Student: The target is the PucR C-terminal helix-turn-helix domain-containing protein from Actinomycetes, possibly just one domain of it: MHCYRHESPTGDVLIVQPPARTADPPRPVLAALAGVRCGVSPVVAGLSQAPRAVRLASAAAGASRAGAGPRRLEDAWLDVFVAGSRELAAELAHQVLGPLSALGEAEGERLLETVRTHLAGSGSVADTATALYCHRNTVQHRFARFRELTGRDVRVPEDAAVVALALRAADALS

The starting design is an 81-residue minibinder: QRPSILNWEFMVIVIRADDDGDFELAKAVLEKLMRKFGIGSIDDLLEEAKALREENDDDDDEDEEIEEAFDALVELLEEFQ

Predicted structure:
């Protein structure tokens, strides 16, 4: 295993040879970095690519939480884009989720739980209802209510993507 | 077998130490890696690039690739000053 390190006051950079043409770091490196906030670049070829790979790994690290261990860029795209501009993240969360502030705390929490469950699942109303232990009609009503307040219907793919980003942005700001 | 720095496939891992606790954790982990796996320094790669520059002064295409590798390593070291 070939691994090279540069140490700095703000953090460390490792240049690591991947095993056998994979996108994964070597397992000893993963084990040693378990619980350490870090980002992993894609595999690149030739040392002329090192500055670009550092910037990509830095973006993935910026999207990571303390204690999460190594985060690969390709597993982190939504969080990377949210982390890329605090101002845009705040505006996105405000425009999409701000209308929910007119609700009582309990109703707002129920709508968000239903939306988060749907976005994390298959995109099926039936599967969402099953995961929430409620009737399909309840889920449909909550989505209609969410649309009424936010203008976004999470059953529509583009709206679901915008809402998913807004929720990631709200989580990153809290 | 030593990889050629001109064709080497690699990935970068960036470790962030945002406060004193994160810094001590990262330092302890990296010291463990160094003892266990014999990790080199990026300065060693820079010395290899310098050696290639001195050996390959007549091949324009390889000279350019060696200079690009050298410049990239210098840029990397400067970026993390």
């Amino acid at each position: 295993m070939h691994c090279y390190r540069h140490e700095s006051p703000t953090g460390d950079v490792l240049i690591v040879q991947p095993p056998a043409r994979t996108a994964d770091p070597p397992r000893p490196v993963l084990a040693a970095l378990a619980g350490v906030r870090c980002g992993v670049s894609p595999v690149v070829a030739g040392l002329s690519q090192a500055p670009r790979a550092v910037r990509l790994a830095s973006a993935a690290a910026g999207a990571s939480r303390a204690g999460a261990g190594p985060r690969r860029l390709e597993d982190a795209w939504l969080d990377v884009f949210v982390a890329g501009s605090r101002e845009l993240a705040a505006e996105l969360a405000h425009q999409v989720l701000g209308p929910l502030s007119a609700l009582g705390e309990a109703e707002g929490e129920r709508l968000l739980e239903t939306v988060r469950t749907h976005l994390a699942g298959s995109g099926s109303v039936a599967d969402t209802a099953t995961a929430l232990y409620c009737h399909r009609n309840t889920v449909q009503h909550r989505f209609a209510r969410f649309r009424e307040l936010t203008g976004r219907d999470v059953r529509v793919p583009e709206d679901a993507a915008v809402v998913a980003l807004a929720l990631r942005a709200a989580d990153a700001l809290s | 077998q030593r990889p050629s720095i001109l064709n080497w496939e690699f990935m970068v891992i960036v470790i962030r130490a945002d406060d004193d606790g994160d810094f001590e954790l990262a330092k302890a982990v990296l010291e463990k890696l160094m003892r266990k796996f014999g990790i080199g320094s990026i300065d060693d790669l820079l010395e290899e690039a310098k050696a290639l520059r001195e050996e390959n002064d007549d091949d324009d295409d390889e000279d350019e690739e060696i200079e690009e590798a050298f410049d990239a390593l210098v840029e990397l070291l400067e970026e993390f000053q």

Where do they meet?

Tutor: The binder's strand, residues 11 to 15, pairs with target backbone on both sides, around L14 and V16 on one edge and G39 and S41 on the other. The binder's first helix lies by target A32 and V36, its third covers target P51 and V54, and its loops reach target R5 and L47. All structures and binding effects here are computed, with none measured in a laboratory.

Student: What happens with P3S and W8E in the opening loop?

Tutor: Predicted affinity is about the same, so the starting design remains the parent. Position 3 has no lasting target contact either way. W8 lies against target Y4, I15, Q17 and L47; glutamate gives up that packing, but hydrogen-bonds to Q17 and keeps the backbone bond to target G46.

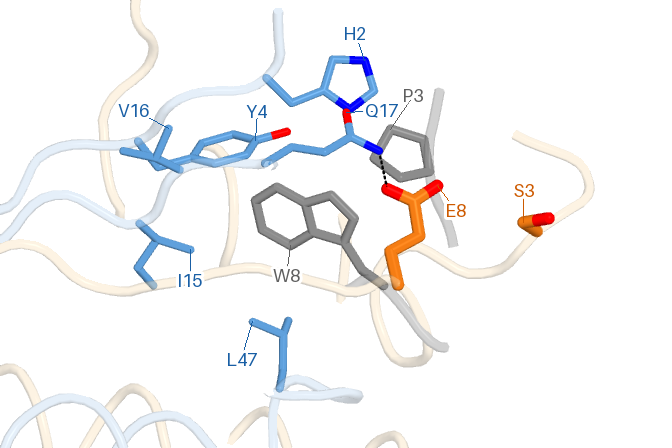
W8E, from the mutant with P3S, near target Y4, I15, Q17 and L47, with the old side chain gray, the new one orange and target residues blue. These views use one predicted model apiece and draw its polar contacts as dashes; some don't hold up in repeat predictions, and the text doesn't count them.

Student: And M11W with I13N, in the strand?

Tutor: The mutant is level with the parent in the prediction. Tryptophan loses methionine's packing against target V16 but adds P18, S41, P42 and V43. The polar asparagine loses isoleucine's packing against target L14, P25 and V40. Both keep their backbone pairing, and a gain may be offsetting a loss.

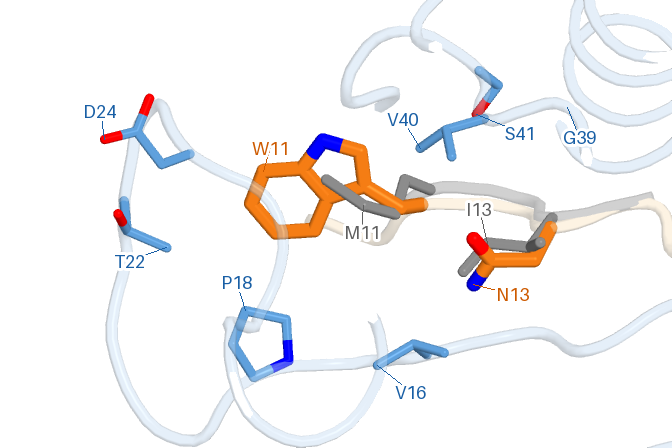
M11W and I13N near target V16, P18, V40 and S41.

Student: What about I5F, A26Y, F37V and E79I together?

Tutor: Predicted binding hardly changes. Tyrosine adds a hydrogen bond to target D12, and I79 reaches target P51 and V54. On the other side, F5 lacks the old backbone bond to target L47, and the smaller V37 no longer reaches target P28.

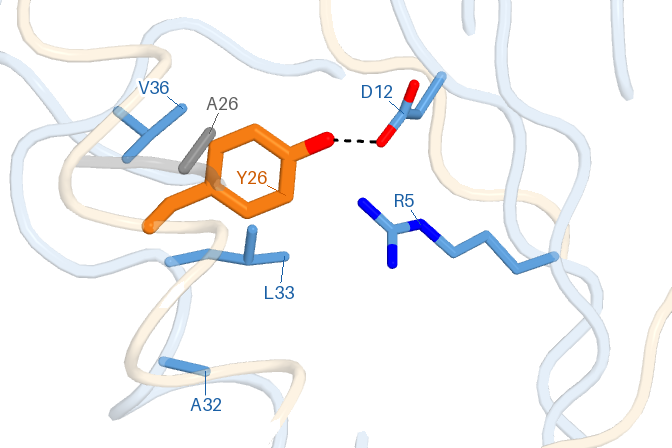
A26Y near target D12, L33 and V36, with the old binder laid onto the new pose.

Student: How does E9H fare?

Tutor: It is an equally good predicted binder, more or less. The loop glutamate only grazes the target, while histidine rests against target R21, V43 and A45. Binder W8 and M11 each lose some packing, and the parent stays.

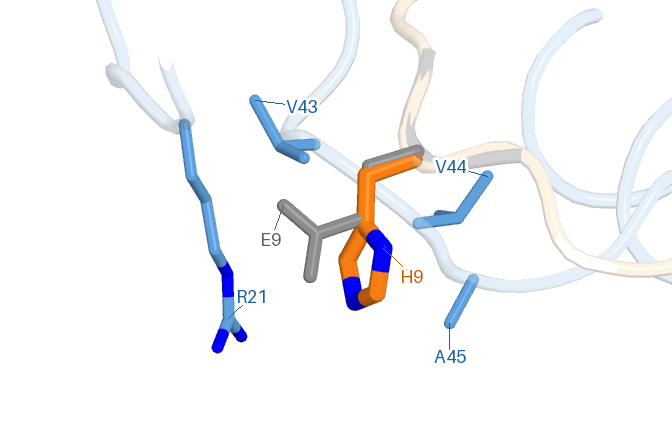
E9H beside target R21, V43 and A45.

Student: What do F10I, M11L, V12A and V14H do?

Tutor: Together they are predicted to improve binding, and this mutant becomes the parent. I10 keeps the hydrophobic patch of target I15, V44, L47 and A50, and adds Q17. L11 trades target residues 23 to 25 for P26 and V43, while A12 still fits against target A53 and V54. H14 extends valine's reach to target V13 and A61 and hydrogen-bonds to S58, which valine's side chain cannot do. This mutant alone cannot apportion the credit.

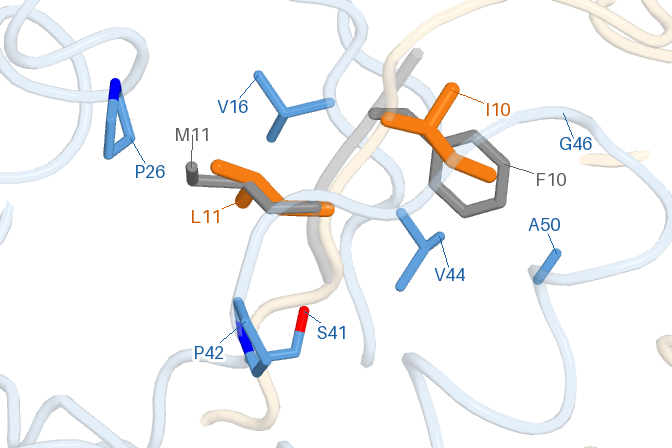
F10I and M11L near target V16, P26, V44 and A50.

Student: And I10A, H14N and A72F on that parent?

Tutor: Predicted affinity is far lower. Alanine keeps the backbone bond to target V44 but loses all of isoleucine's packing. Asparagine loses the hydrogen bond to target S58 and the contact with V13. F72 touches target P51, as alanine does. Emptying the hydrophobic patch is a plausible cause, though the other replacements may contribute.

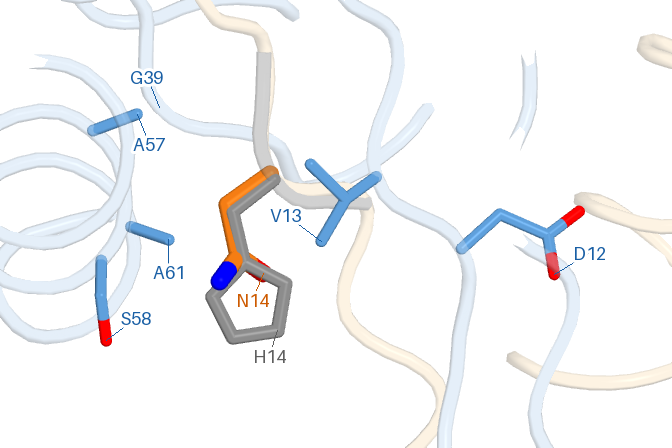
H14N near target V13, A57, S58 and A61.

Student: What about E48Q, in the second helix?

Tutor: It leaves predicted binding essentially unchanged and is not kept. Both side chains only brush target Y4, so the charge seems to matter little here.

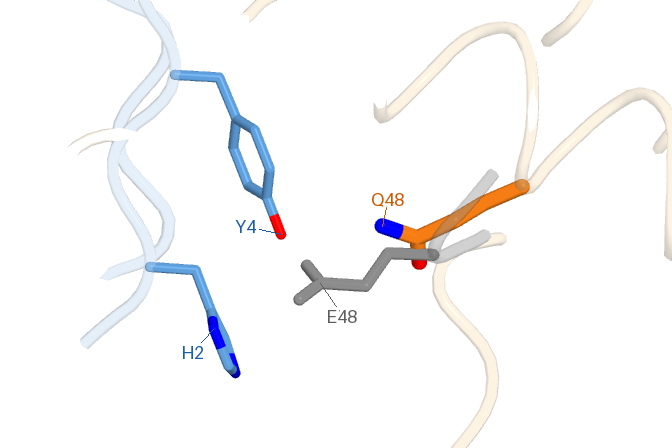
E48Q near target H2 and Y4.

Student: And S41E?

Tutor: It comes out ahead in the prediction and is carried forward. This loop serine scarcely reaches target R5. Glutamate is long enough to lie along the arginine and form a salt bridge with it, which likely explains the gain, even though binder D22 loses its bridge to target R37.

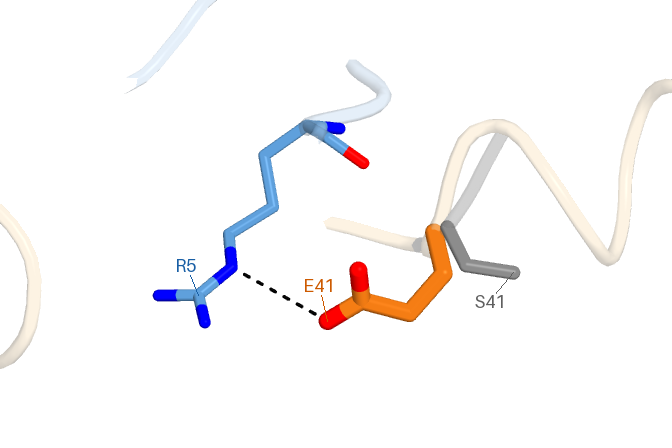
S41E beside target R5.

Student: What if I10F restores the original phenylalanine?

Tutor: That is predicted to impair binding. The ring touches the same hydrophobic patch but loses target Q17, and the neighboring binder residues E9 and L11 lose packing against target V43 and V16 respectively. As a lone replacement, it shows that the prediction prefers isoleucine here, perhaps because its compact, branched shape seats the loop better.

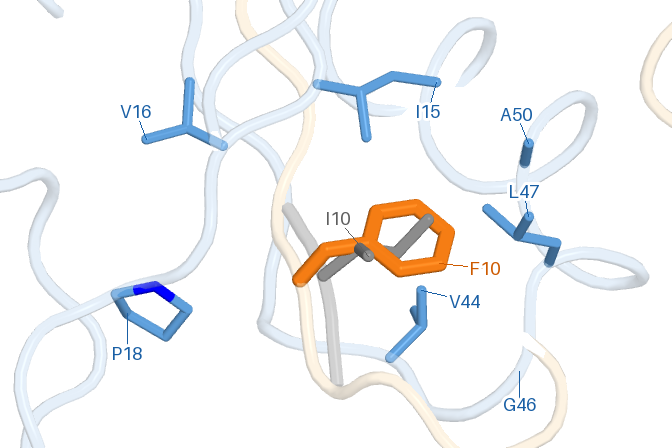
I10F among target I15, V44, L47 and A50.

Student: How about L33V with A69D?

Tutor: The pair is a poorer predicted binder. Valine touches target A32 and L33, just as leucine does. Aspartate stays against target L47 and adds a hydrogen bond to the backbone of target S48. The contacts don't explain the drop, though placing a charge against leucine could be costly.

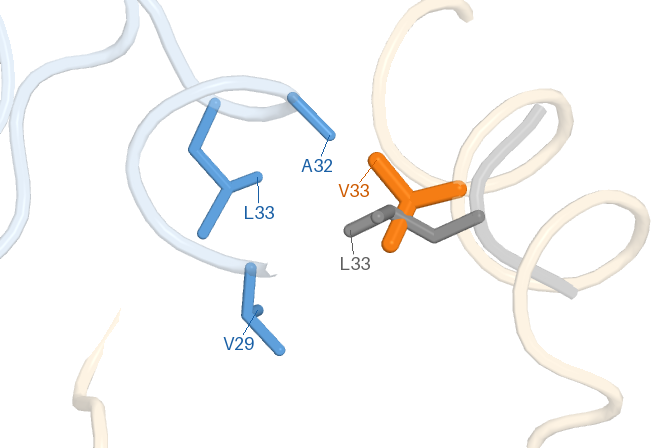
L33V near target V29, A32 and L33.

Student: What comes of I10L, V29I, I42R and E79F?

Tutor: The mutant falls far behind in the prediction, with a complex too uncertain to read contacts from. In the parent, I10 fills its patch, V29 touches target L33 and V36, E79 pairs with target R55, and I42 nestles among target Y4, R5, H6 and I15. Arginine at 42 would put a positive charge in a snug spot beside R5, which makes it a suspect, but nothing isolates it.

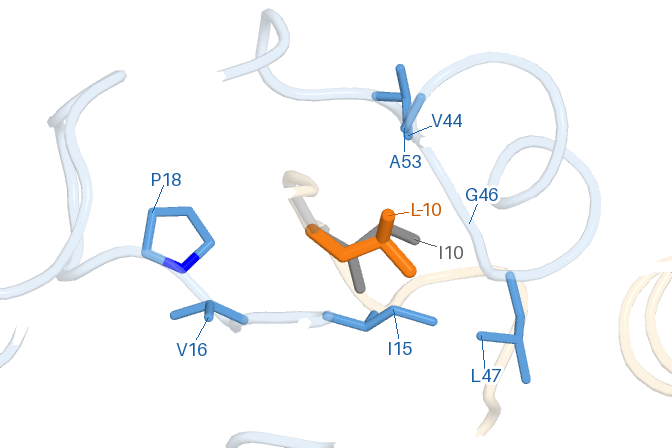
I10L near target I15, V44 and L47.

Student: And I13F with D22E?

Tutor: Predicted affinity is higher, and both enter the parent. Phenylalanine keeps isoleucine's contacts and reaches further into the hydrophobic cluster, to target V16, V29 and L30. The longer E22 makes a salt bridge to target R37, which aspartate only skims in the parent. Either could supply the gain, and the earlier mutant with I13N suggests that position 13 has some latitude.

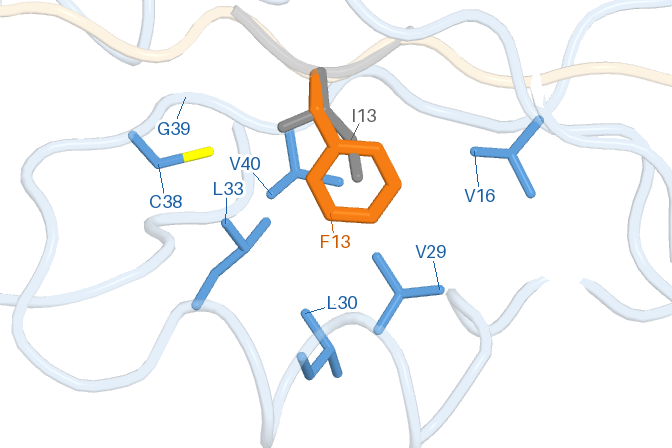
I13F among target V16, V29, L30, L33 and V40.

Student: What does E9P do?

Tutor: It is predicted to impair binding. Proline still touches target R21 but loses glutamate's salt bridge to it and the contact with target V43. Binder W8 also shifts away from target H2 and Y4 and loses its backbone bond to G46. Since histidine is tolerated at 9 in the starting design, proline's rigid backbone is a likelier cause than the missing charge.

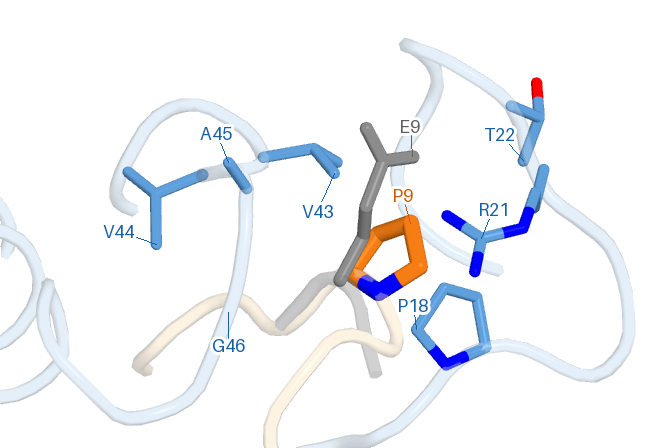
E9P near target R21, V43 and G46.

Student: And W8R with A17P?

Tutor: This mutant is a poorer predicted binder. Arginine keeps only target Q17, losing H2, Y4, L47 and the backbone bond to G46. Proline at 17 makes only glancing contact, where alanine has nothing lasting. The earlier W8E mutant keeps the G46 bond and holds level, so that bond may matter more than the ring, though proline could also be responsible.

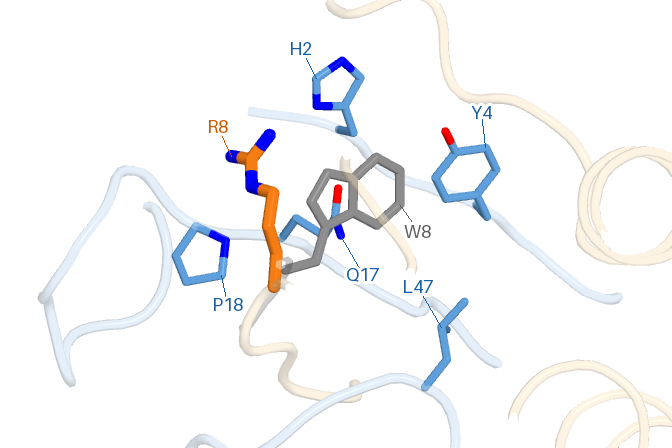
W8R near target H2, Y4, Q17 and L47.

Student: How does E48F turn out?

Tutor: Predicted affinity is much lower. Where glutamate just brushes target Y4, phenylalanine presses against Y4 and L47. However, binder I5 and W8 lose target L47, and binder E41 loses packing against target R5. Glutamine is tolerated here, so the bulky ring probably crowds out existing contacts.

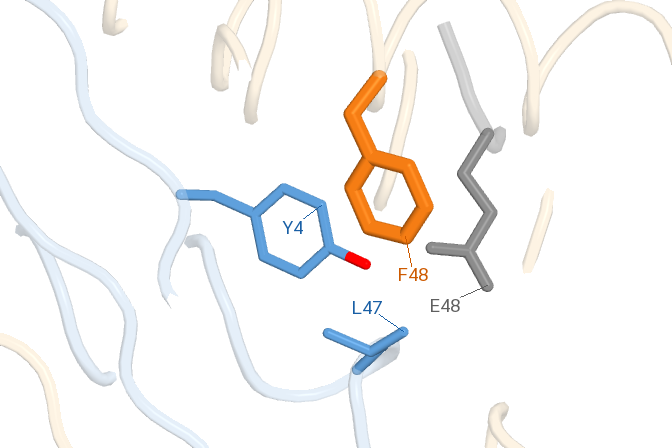
E48F near target Y4 and L47, with the old binder laid onto the new pose.

Student: What about R16V, V29A and E79M?

Tutor: The mutant comes out ahead in the prediction and becomes the parent. Valine keeps the backbone bond to target R37 and the packing against R37 and A61, while removing a positive charge close to that arginine. A29 retains target L33 but loses V36. Methionine exchanges the salt bridge to target R55 for broader packing across P51, V54 and R55. Relief of repulsion and better hydrophobic cover are both plausible, and cannot be separated.

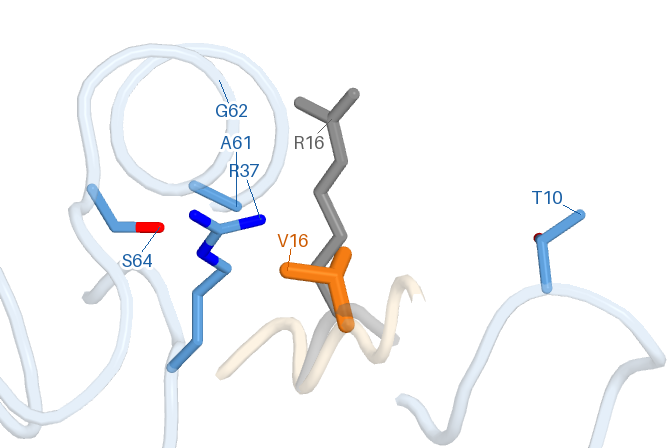
R16V beside target R37 and A61.

Student: And I10P, L33I and G40V?

Tutor: They are predicted to impair binding, so the parent stands. Proline loses target Q17, L47 and A50. I33 trades target V29 for C3 and L33, while V40 keeps glycine's backbone bonds to target C3 and R5 and adds Y4. The thinner packing at 10 may be to blame, or valine may strain a loop that suits glycine.

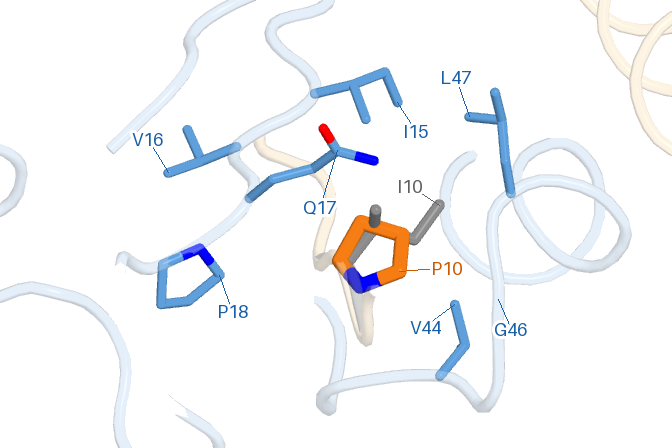
I10P near target I15, Q17, V44 and L47.

Student: Which design is best overall?

Tutor: The mutant that adds R16V, V29A and E79M, a far better predicted binder than the start, with a confidently modelled interface. It also carries F10I, M11L, V12A, V14H, S41E, I13F and D22E: QRPSILNWEILAFHIVADDDGEFELAKAALEKLMRKFGIGEIDDLLEEAKALREENDDDDDEDEEIEEAFDALVELLEMFQ

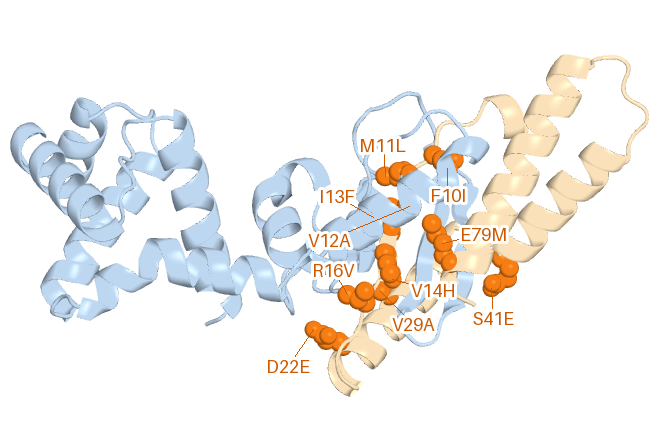
The final complex, with the target pale blue, the binder pale orange and side chains that differ from the start as orange spheres.

Student: So what does this target want from a binder?

Tutor: The predictions favor backbone pairing along binder residues 10 to 16, with further backbone bonds from 8, 40 and 42. For side chains, the clearest preferences are isoleucine over phenylalanine at 10, in the patch around target I15, V44 and L47, and glutamate over serine at 41, facing target R5.

With less certainty, because they arrive in groups, they favor leucine at 11, a small residue at 12, an aromatic at 13 for the cluster around target L30, and histidine at 14 for target S58. Target R37 seems to suit an acid at 22 and a neutral residue at 16. Hydrophobic I42 covers target Y4 and I15, while L76, M79 and F80 surround target V54.

The predictions disfavor proline at 9 and a bulky ring at 48, and more tentatively alanine or proline at 10 and arginine at 8 or 42. An added contact seems to help only when the surrounding interface can accommodate it.